Nanobody design against a probable GTP pyrophosphokinase

The target was a probable GTP pyrophosphokinase from Rhodobacterales, possibly a single domain of the protein.

Target sequence: MGQIGKAFELALAAHAGQSDRAGAPYIGHVARVAASIPDGPDAETAQVVALLHDVVEDTDVTLETIEREFGPGIAATVDALTHREDEPPEDYHARIKADPLAITVKCADLEDNSDPARLAVLPDVTRKRLEQKYAATRAALEE

Starting nanobody: DVQLVESGGGLVQPGGSLRLSCAASESTISDYIMAWYRQGPGEQRELVAVILDDGSTIYADSVKGRFTISRDNAKNMVYLLMSNLRPEDTAVYYCNRLAGGPWGQGTQVTVSS

The two are predicted to dock like this:
């Protein structure tokens, strides 16, 4: 099984029963992020990371499992995308900026999260808070 | 309780083309992420292509540039257009929802000279 297929199956199992903020299955967000990765020499690896980018943060999947199944490079990029408990936002953004592949995936992640159609179904208070958060994150990554 | 029936497989020479069809019944599939899988002799079933409810697509590396997944929500259909077929594409092909239910019978594709 190719790495993209393996990552999809792992993400499907790990995110089973999880929903996004609008109540849709969480795997949909993960799949859209992977689908939006630009073509290029690193596109396949970026798509694998995109499929895995929330499994450590939001599920019981460990970085050790990612390293074993996909190798240390992919595991390191997933680690860079995994926000740690009590980590200041500036430290988290610095880890992403140190890894060009993490930047690519995080930008795709932000684009999916910022989709006006997906934000429009949220309560106004939540929508405005998220819009401000995503704009701040985008600005931080562009520095 | 979505029922899916795969069709369009057959014997084809290397370099040839086939179009697989997946007909859904009992339930509408327009809101689902749909996928094609395949299982070669002695192999595990593997993901080939994904189509999201918004029409965005993702492909396994082994088929990128050669296969095209598409959907027709009005007809409740998903398709896989396979071009430039190779012997290693020989498999039973299955359609399913990405977070899937029961598997259908599949459709056999055989690429042989």
């Amino acid at each position: 099984m190719g790495q993209i297929g393996k990552a999809f199956e792992l993400a499907l199992a790990a995110h089973a029963g999880q929903s996004d903020r609008a109540g849709a299955p969480y795997i949909g967000h993960v799949a859209r992020v992977a689908a939006s990765i630009p073509d290029g020499p690193d596109a396949e690896t970026a798509q694998v990371v995109a499929l895995l980018h929330d499994v450590v943060e939001d599920t019981d999947v460990t970085l050790e499992t990612i390293e074993r199944e996909f190798g240390p490079g992919i595991a390191a990029t997933v680690d860079a995308l995994t926000h740690r408990e009590d980590e200041p936002p500036e430290d988290y953004h610095a880890r992403i900026k140190a890894d060009p592949l993490a930047i690519t995936v995080k930008c795709a992640d932000l684009e999916d999260n910022s989709d006006p159609a997906r934000l429009a179904v949220l309560p106004d208070v939540t929508r405005k808070r998220l819009e401000q958060k995503y704009a701040a994150t985008r600005a931080a990554l562009e520095e | 309780d979505v029922q899916l029936v795969e069709s369009g497989g057959g014997l084809v020479q290397p370099g040839g083309s086939l179009r697989l069809s997946c007909a859904a019944s009992e339930s509408t599939i327009s809101d689902y992420i749909m996928a094609w899988y395949r299982q070669g002799p002695g192999e595990q079933r593997e993901l080939v292509a994904v189509i999201l409810d918004d029409g965005s697509t993702i492909y396994a590396d082994s088929v990128k540039g050669r296969f095209t997944i598409s959907r027709d929500n009005a007809k409740n259909m998903v398709y896989l257009l396979m071009s430039n077929l190779r012997p290693e594409d020989t498999a039973v092909y299955y359609c399913n929802r990405l977070a899937g239910g029961p598997w259908g019978q599949g459709t056999q594709v055989t690429v042989s000279s």

The site was mostly helical, combining nonpolar side chains such as Phe8, Leu12, Ala31 and Ala35 with charged ones such as Glu9, Arg32 and Glu44. Residues are numbered sequentially along each chain, without an antibody numbering scheme. All structures and binding outcomes here were computed, and none was measured.

At the start, the binder's Leu47, Val50, Ile58 and Leu98 gathered around target Phe8, while its Leu52 lay against Ala31 and Arg32. Binder framework residues Tyr37 and Lys64 hydrogen-bonded to target Glu9 and Gln47, respectively. Each step modified the running best, and every substitution was in the binder.

Step 1. With Asp54Thr and Ser56Thr, predicted binding deteriorated versus the running best. In CDR2, Asp54 had only grazed target Arg32, and Ser56 target Ala35. The variant could not be placed reliably, so its contacts were unknown. Losing a negative charge near the arginine may have mattered, but the substitutions were not tested separately.

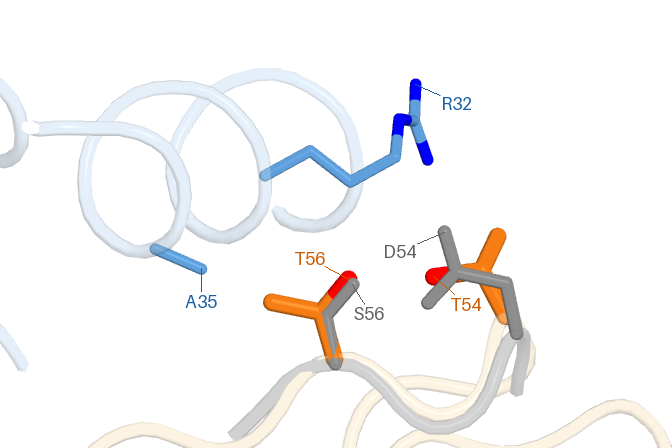
Asp54Thr and Ser56Thr laid onto the earlier pose near target Arg32 and Ala35, with old side chains gray, new ones orange and target residues blue. Each close-up shows one of several predicted models, with close polar atoms joined by dashes; the text follows the consensus of the predictions, so the two can differ.

Step 2. Val50Trp with Leu52Trp was evaluated next, and the prediction was unfavorable. Val50 had rested on target Phe8, and Leu52 on Ala31 and Arg32. No dependable binding mode emerged, suggesting that two large indole rings did not fit where aliphatic side chains already met the target.

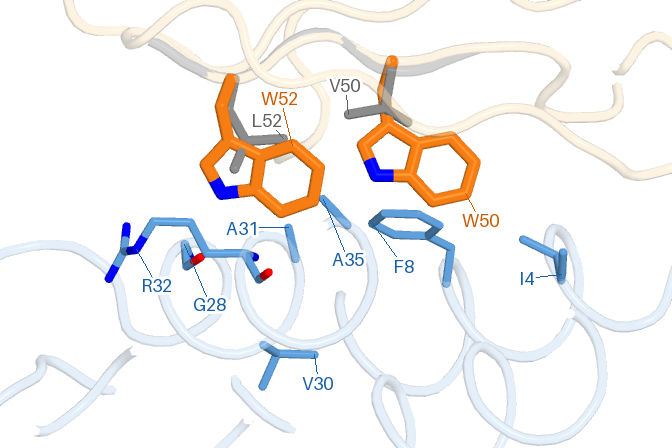
Val50Trp and Leu52Trp laid onto the earlier pose, with target Phe8, Ala31, Arg32 and neighbors.

Step 3. The Ile33Leu and Gly101Glu variant, modelled with the target, was seemingly a stronger binder and became the running best. In CDR1, Ile33 had brushed target Gly28, and Leu33 lightly reached Ala31 as well. Position 101 in CDR3 made no lasting contact in either form. Binder Tyr37 gained packing against target Glu9, while Ile58 lost it against Phe8. These small shifts did not show which substitution helped.

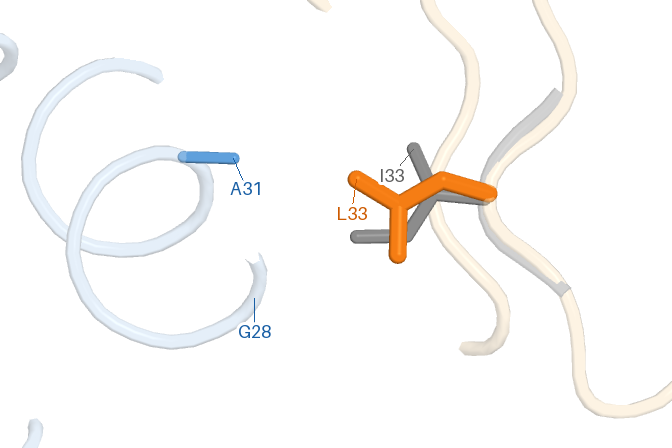
Ile33Leu beside target Gly28 and Ala31.

Step 4. According to the structural model, Leu52Asp greatly decreased binding. Leucine had covered target Ala31 and Arg32, whereas the aspartate variant found no credible placement. Although an acid might seem a natural partner for Arg32, burying a carboxylate against the alanine probably cost more than any attraction repaid.

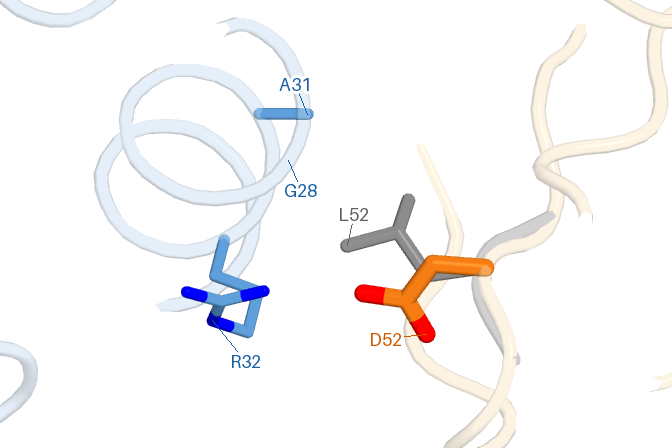
Leu52Asp laid onto the earlier pose near target Gly28, Ala31 and Arg32.

Step 5. For Leu52Thr, Asp54Tyr and Leu98Val, predicted binding improved, and all three were carried forward. The smaller Thr52 retained the contacts with target Ala31 and Arg32, as Val98 in CDR3 did with Phe8 and Leu12. Tyr54 lay against Arg32 and Arg118, where aspartate had hardly reached the former. Binder Asp53 gained a salt bridge to Arg32 and Leu33 settled against Gly28, while Glu46 left target Met1. Closer engagement of Arg32 plausibly helped, though this step could not divide the credit.

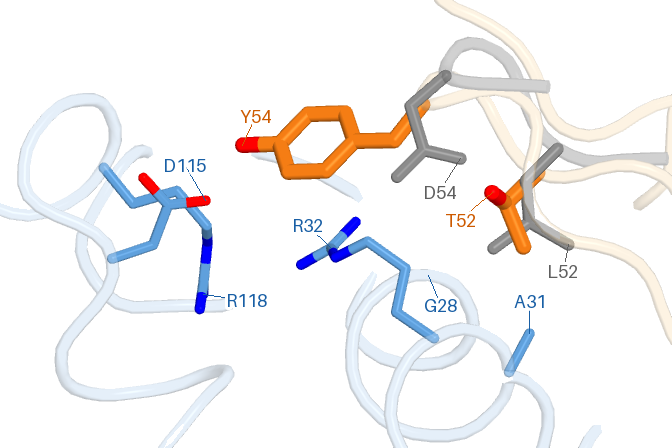
Leu52Thr and Asp54Tyr with target Gly28, Ala31, Arg32, Asp115 and Arg118.

Step 6. With Thr57Glu and Tyr59Gly, computed binding fell below the running best. Both CDR2 positions stayed marginal, 57 near target Ala35 and 59 near Ile4. Binder Asp61 even gained a hydrogen bond to the backbone of target Gln3 and contact with Ile4, and Lys64 met Glu44. The contacts did not explain the decline.

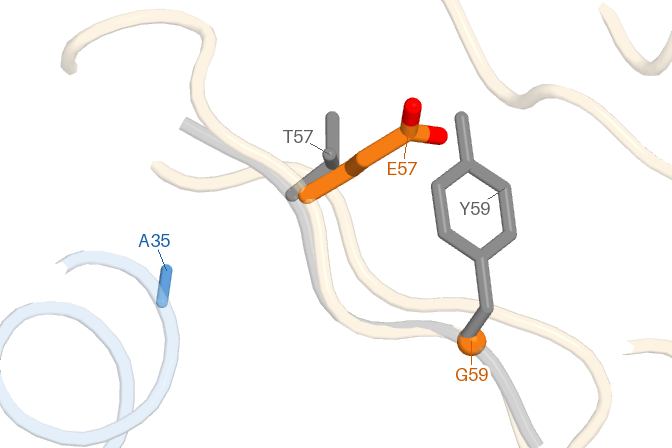
Thr57Glu and Tyr59Gly near target Ala35.

Step 7. Gly100Pro received a favorable prediction and joined the running best. Neither residue at this CDR3 position made sustained contact with the target. Proline restricts the backbone far more than glycine does, so it may have steadied the loop that carried Val98.

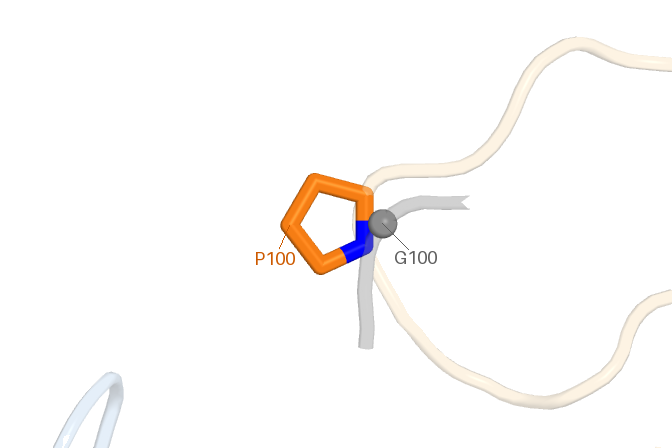
Gly100Pro, with no target residue close enough to be drawn.

Step 8. The Thr52Leu variant was modelled as a much weaker binder. The restored leucine still met target Ala31 and Arg32, and binder Glu46 regained Met1. However, the salt bridge from binder Asp53 to Arg32 disappeared, along with the packing of Leu33 against target Ile27 and Ala31. This single reversal showed a preference for threonine in this background, probably because its compact side chain let its neighbors approach the target.

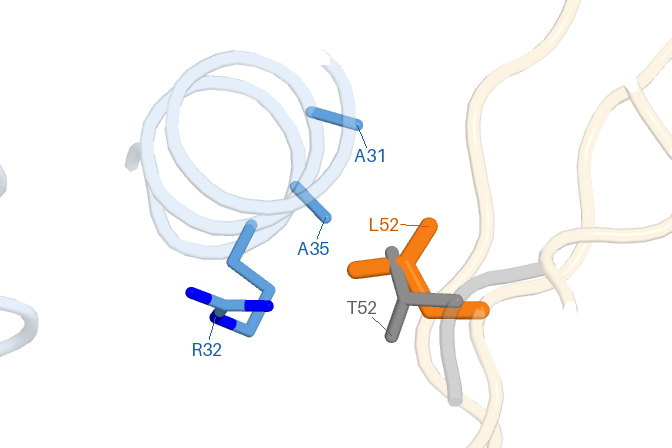
Thr52Leu with target Ala31, Arg32 and Ala35.

Step 9. In the model, Tyr54Phe, Ile58His and Tyr59Leu sharply decreased binding. Tyr54 had leaned on target Arg32 and Ile58 on Ala31 and Ala35, while Tyr59 merely skimmed Ile4. The variant's placement was too uncertain to read. A polar histidine may have suited the alanine patch poorly, but the other substitutions could also have contributed.

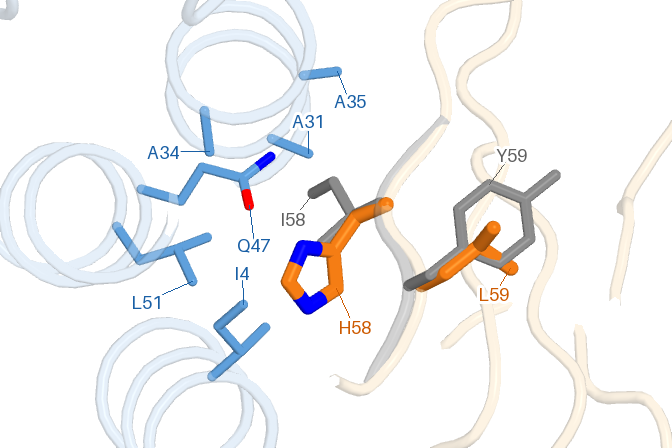
Ile58His and Tyr59Leu laid onto the earlier pose, with target Ile4, Ala31, Ala35 and neighbors.

Step 10. Under Tyr54Asp and Glu101Gly, predicted binding suffered greatly. Both restored starting residues. Asp54 still touched target Arg32, as tyrosine had, and position 101 remained without a steady partner. The contacts therefore accounted for little of the loss, which could not be assigned to either position.

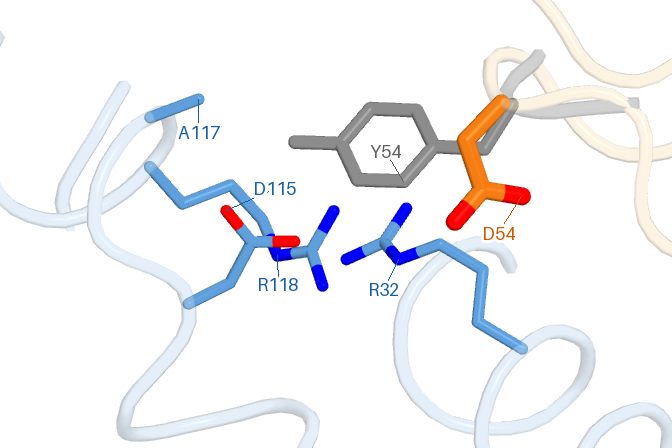
Tyr54Asp with target Arg32, Asp115, Ala117 and Arg118.

Step 11. With Tyr54Glu and Ser56Gly, predicted binding rose, giving a new running best. Glu54 kept the contact with target Arg32 and formed a salt bridge to Arg118, though it also approached the like charges of Asp112 and Asp115. Ser56 had brushed target Arg32 and Ala35, and Gly56 brushed only Ala35. The salt bridge was a plausible benefit, but glycine may also have eased the CDR2 turn.

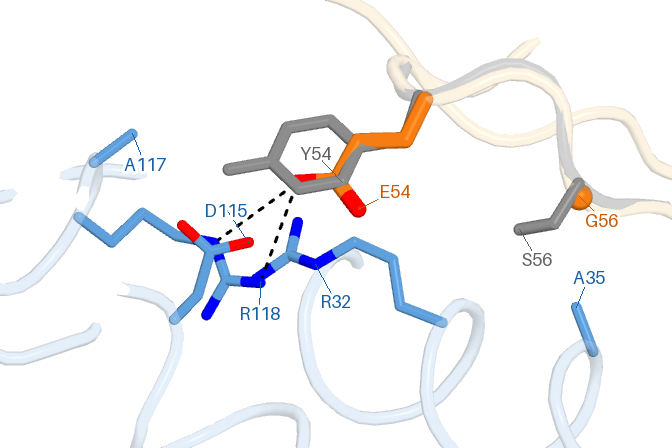
Tyr54Glu and Ser56Gly with target Arg32, Ala35, Asp115, Ala117 and Arg118.

Step 12. For Glu54Asp with Thr57Lys, the computed call was neutral, and the running best was retained. The shorter Asp54 stayed against target Arg32 and near Asp115, losing both the Arg118 salt bridge and the unfavorable approach to Asp112. Lys57, like threonine, only skimmed target Ala35 and Gln47, while binder Lys64 gained a hydrogen bond to Gln47. These changes may have offset one another, and the Arg118 bridge appeared dispensable here.

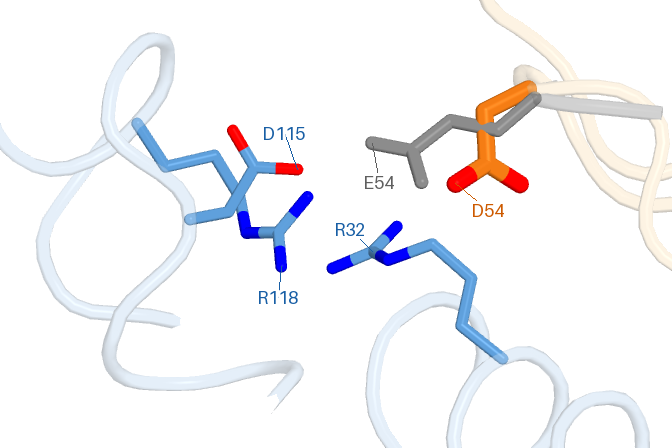
Glu54Asp with target Arg32, Asp115 and Arg118.

Step 13. The Thr52Tyr and Thr57Leu variant was predicted to be a far weaker binder. Thr52 had fitted against target Ala31 and Arg32, while Thr57 was peripheral to Ala35 and Gln47. No trustworthy complex resulted. Crowding at 52 would agree with steps 2 and 8, although Leu57 was not tested alone.

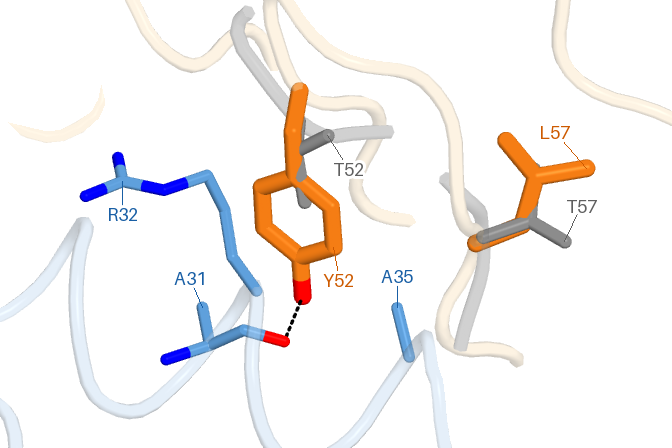
Thr52Tyr and Thr57Leu laid onto the earlier pose near target Ala31, Arg32 and Ala35.

Step 14. According to the model, Leu33Tyr, Glu54Phe and Thr57Phe greatly reduced binding. Leu33 had by then nestled against target Phe8 and Ala31, Glu54 had engaged Arg32 and Arg118, and Thr57 had made only glancing contacts. The variant had no well-defined position on the target. Crowding at 33 was one possible cause. Ring size at 54 seemed less likely, since tyrosine had been accommodated there.

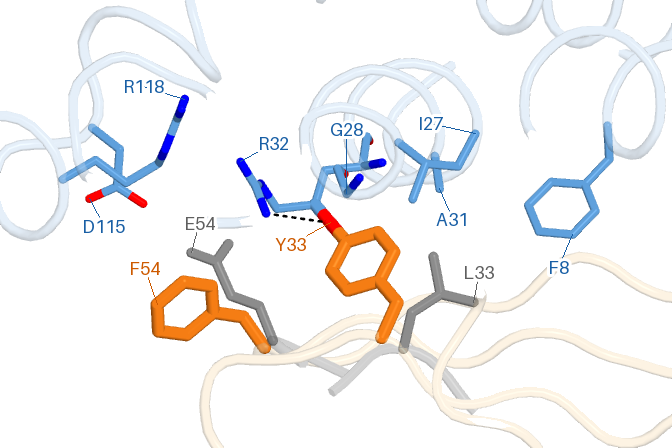
Leu33Tyr and Glu54Phe laid onto the earlier pose, with target Phe8, Ala31, Arg32, Arg118 and neighbors.

Step 15. With Glu54Asp, Gly56Tyr and Ile58Val, predicted binding suffered heavily. Glu54 had paired with target Arg118, Gly56 had sat at the edge of Ala35, and Ile58 had covered Ala31, Ala34 and Ala35. The new contacts could not be established. Because Asp54 was tolerated in step 12, added bulk at 56 or reduced coverage at 58 seemed the likelier cause.

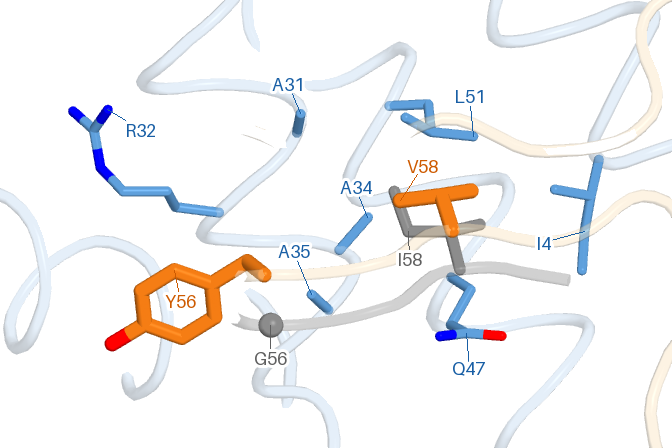
Gly56Tyr and Ile58Val laid onto the earlier pose, with target Ala31, Ala34, Ala35 and neighbors.

Step 16. With Thr52Gln and Tyr59Leu, computed binding dropped far below the running best. Gln52 kept contact with target Arg32 but lost Ala31, while position 59 still only grazed Ile4. Binder Asp53 lost its salt bridge to Arg32, and Glu54 moved away from Arg32 and Asp112. Binder Asp61 gained contacts with target Gly2 and the Gln3 backbone, which evidently did not compensate. As in step 8, a longer residue at 52 may have displaced the loop.

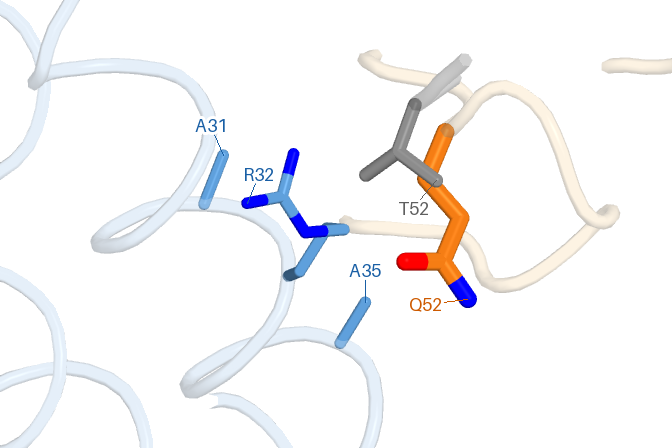
Thr52Gln with target Ala31, Arg32 and Ala35.

The best design overall came from step 11. It carried Ile33Leu, Leu52Thr, Asp54Glu, Ser56Gly, Leu98Val, Gly100Pro and Gly101Glu relative to the start, and it was predicted to bind far better, with a confidently modelled interface.

Final nanobody: DVQLVESGGGLVQPGGSLRLSCAASESTISDYLMAWYRQGPGEQRELVAVITDEGGTIYADSVKGRFTISRDNAKNMVYLLMSNLRPEDTAVYYCNRVAPEPWGQGTQVTVSS

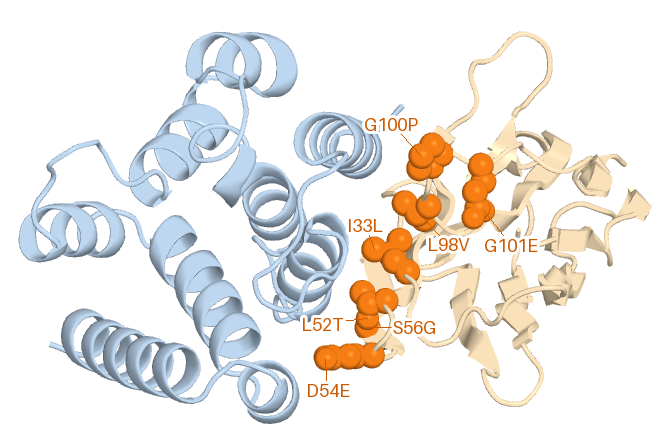
The whole final complex, with the target pale blue, the binder pale orange and side chains that differ from the start as orange spheres.

Against this target, the predictions favored moderately sized aliphatic side chains over the nonpolar surface. Binder Leu33, Leu47, Val50 and Val98 surrounded target Phe8, and Ile58 covered Ala31, Ala34 and Ala35. Polar partners bordered this patch: binder Tyr37 hydrogen-bonded to Glu9, Asp53 paired with Arg32, and Glu54 reached Arg118, although aspartate at 54 did about as well alongside Lys57. The clearest single-position preferences were compact threonine at 52, against Ala31 and Arg32, and proline at 100, outside the interface.

The predictions argued against aspartate or longer side chains at 52, and against disturbing the salt bridge from Asp53 to Arg32. Variants with aromatic rings at 33, 50, 56 or 57, or with Ile58 or Tyr59 replaced, also fared worse, though always with other substitutions present. Like charges remained between binder Asp61 and target Glu44, and between binder Glu54 and target Asp112 and Asp115, and the value of relieving them was left unresolved.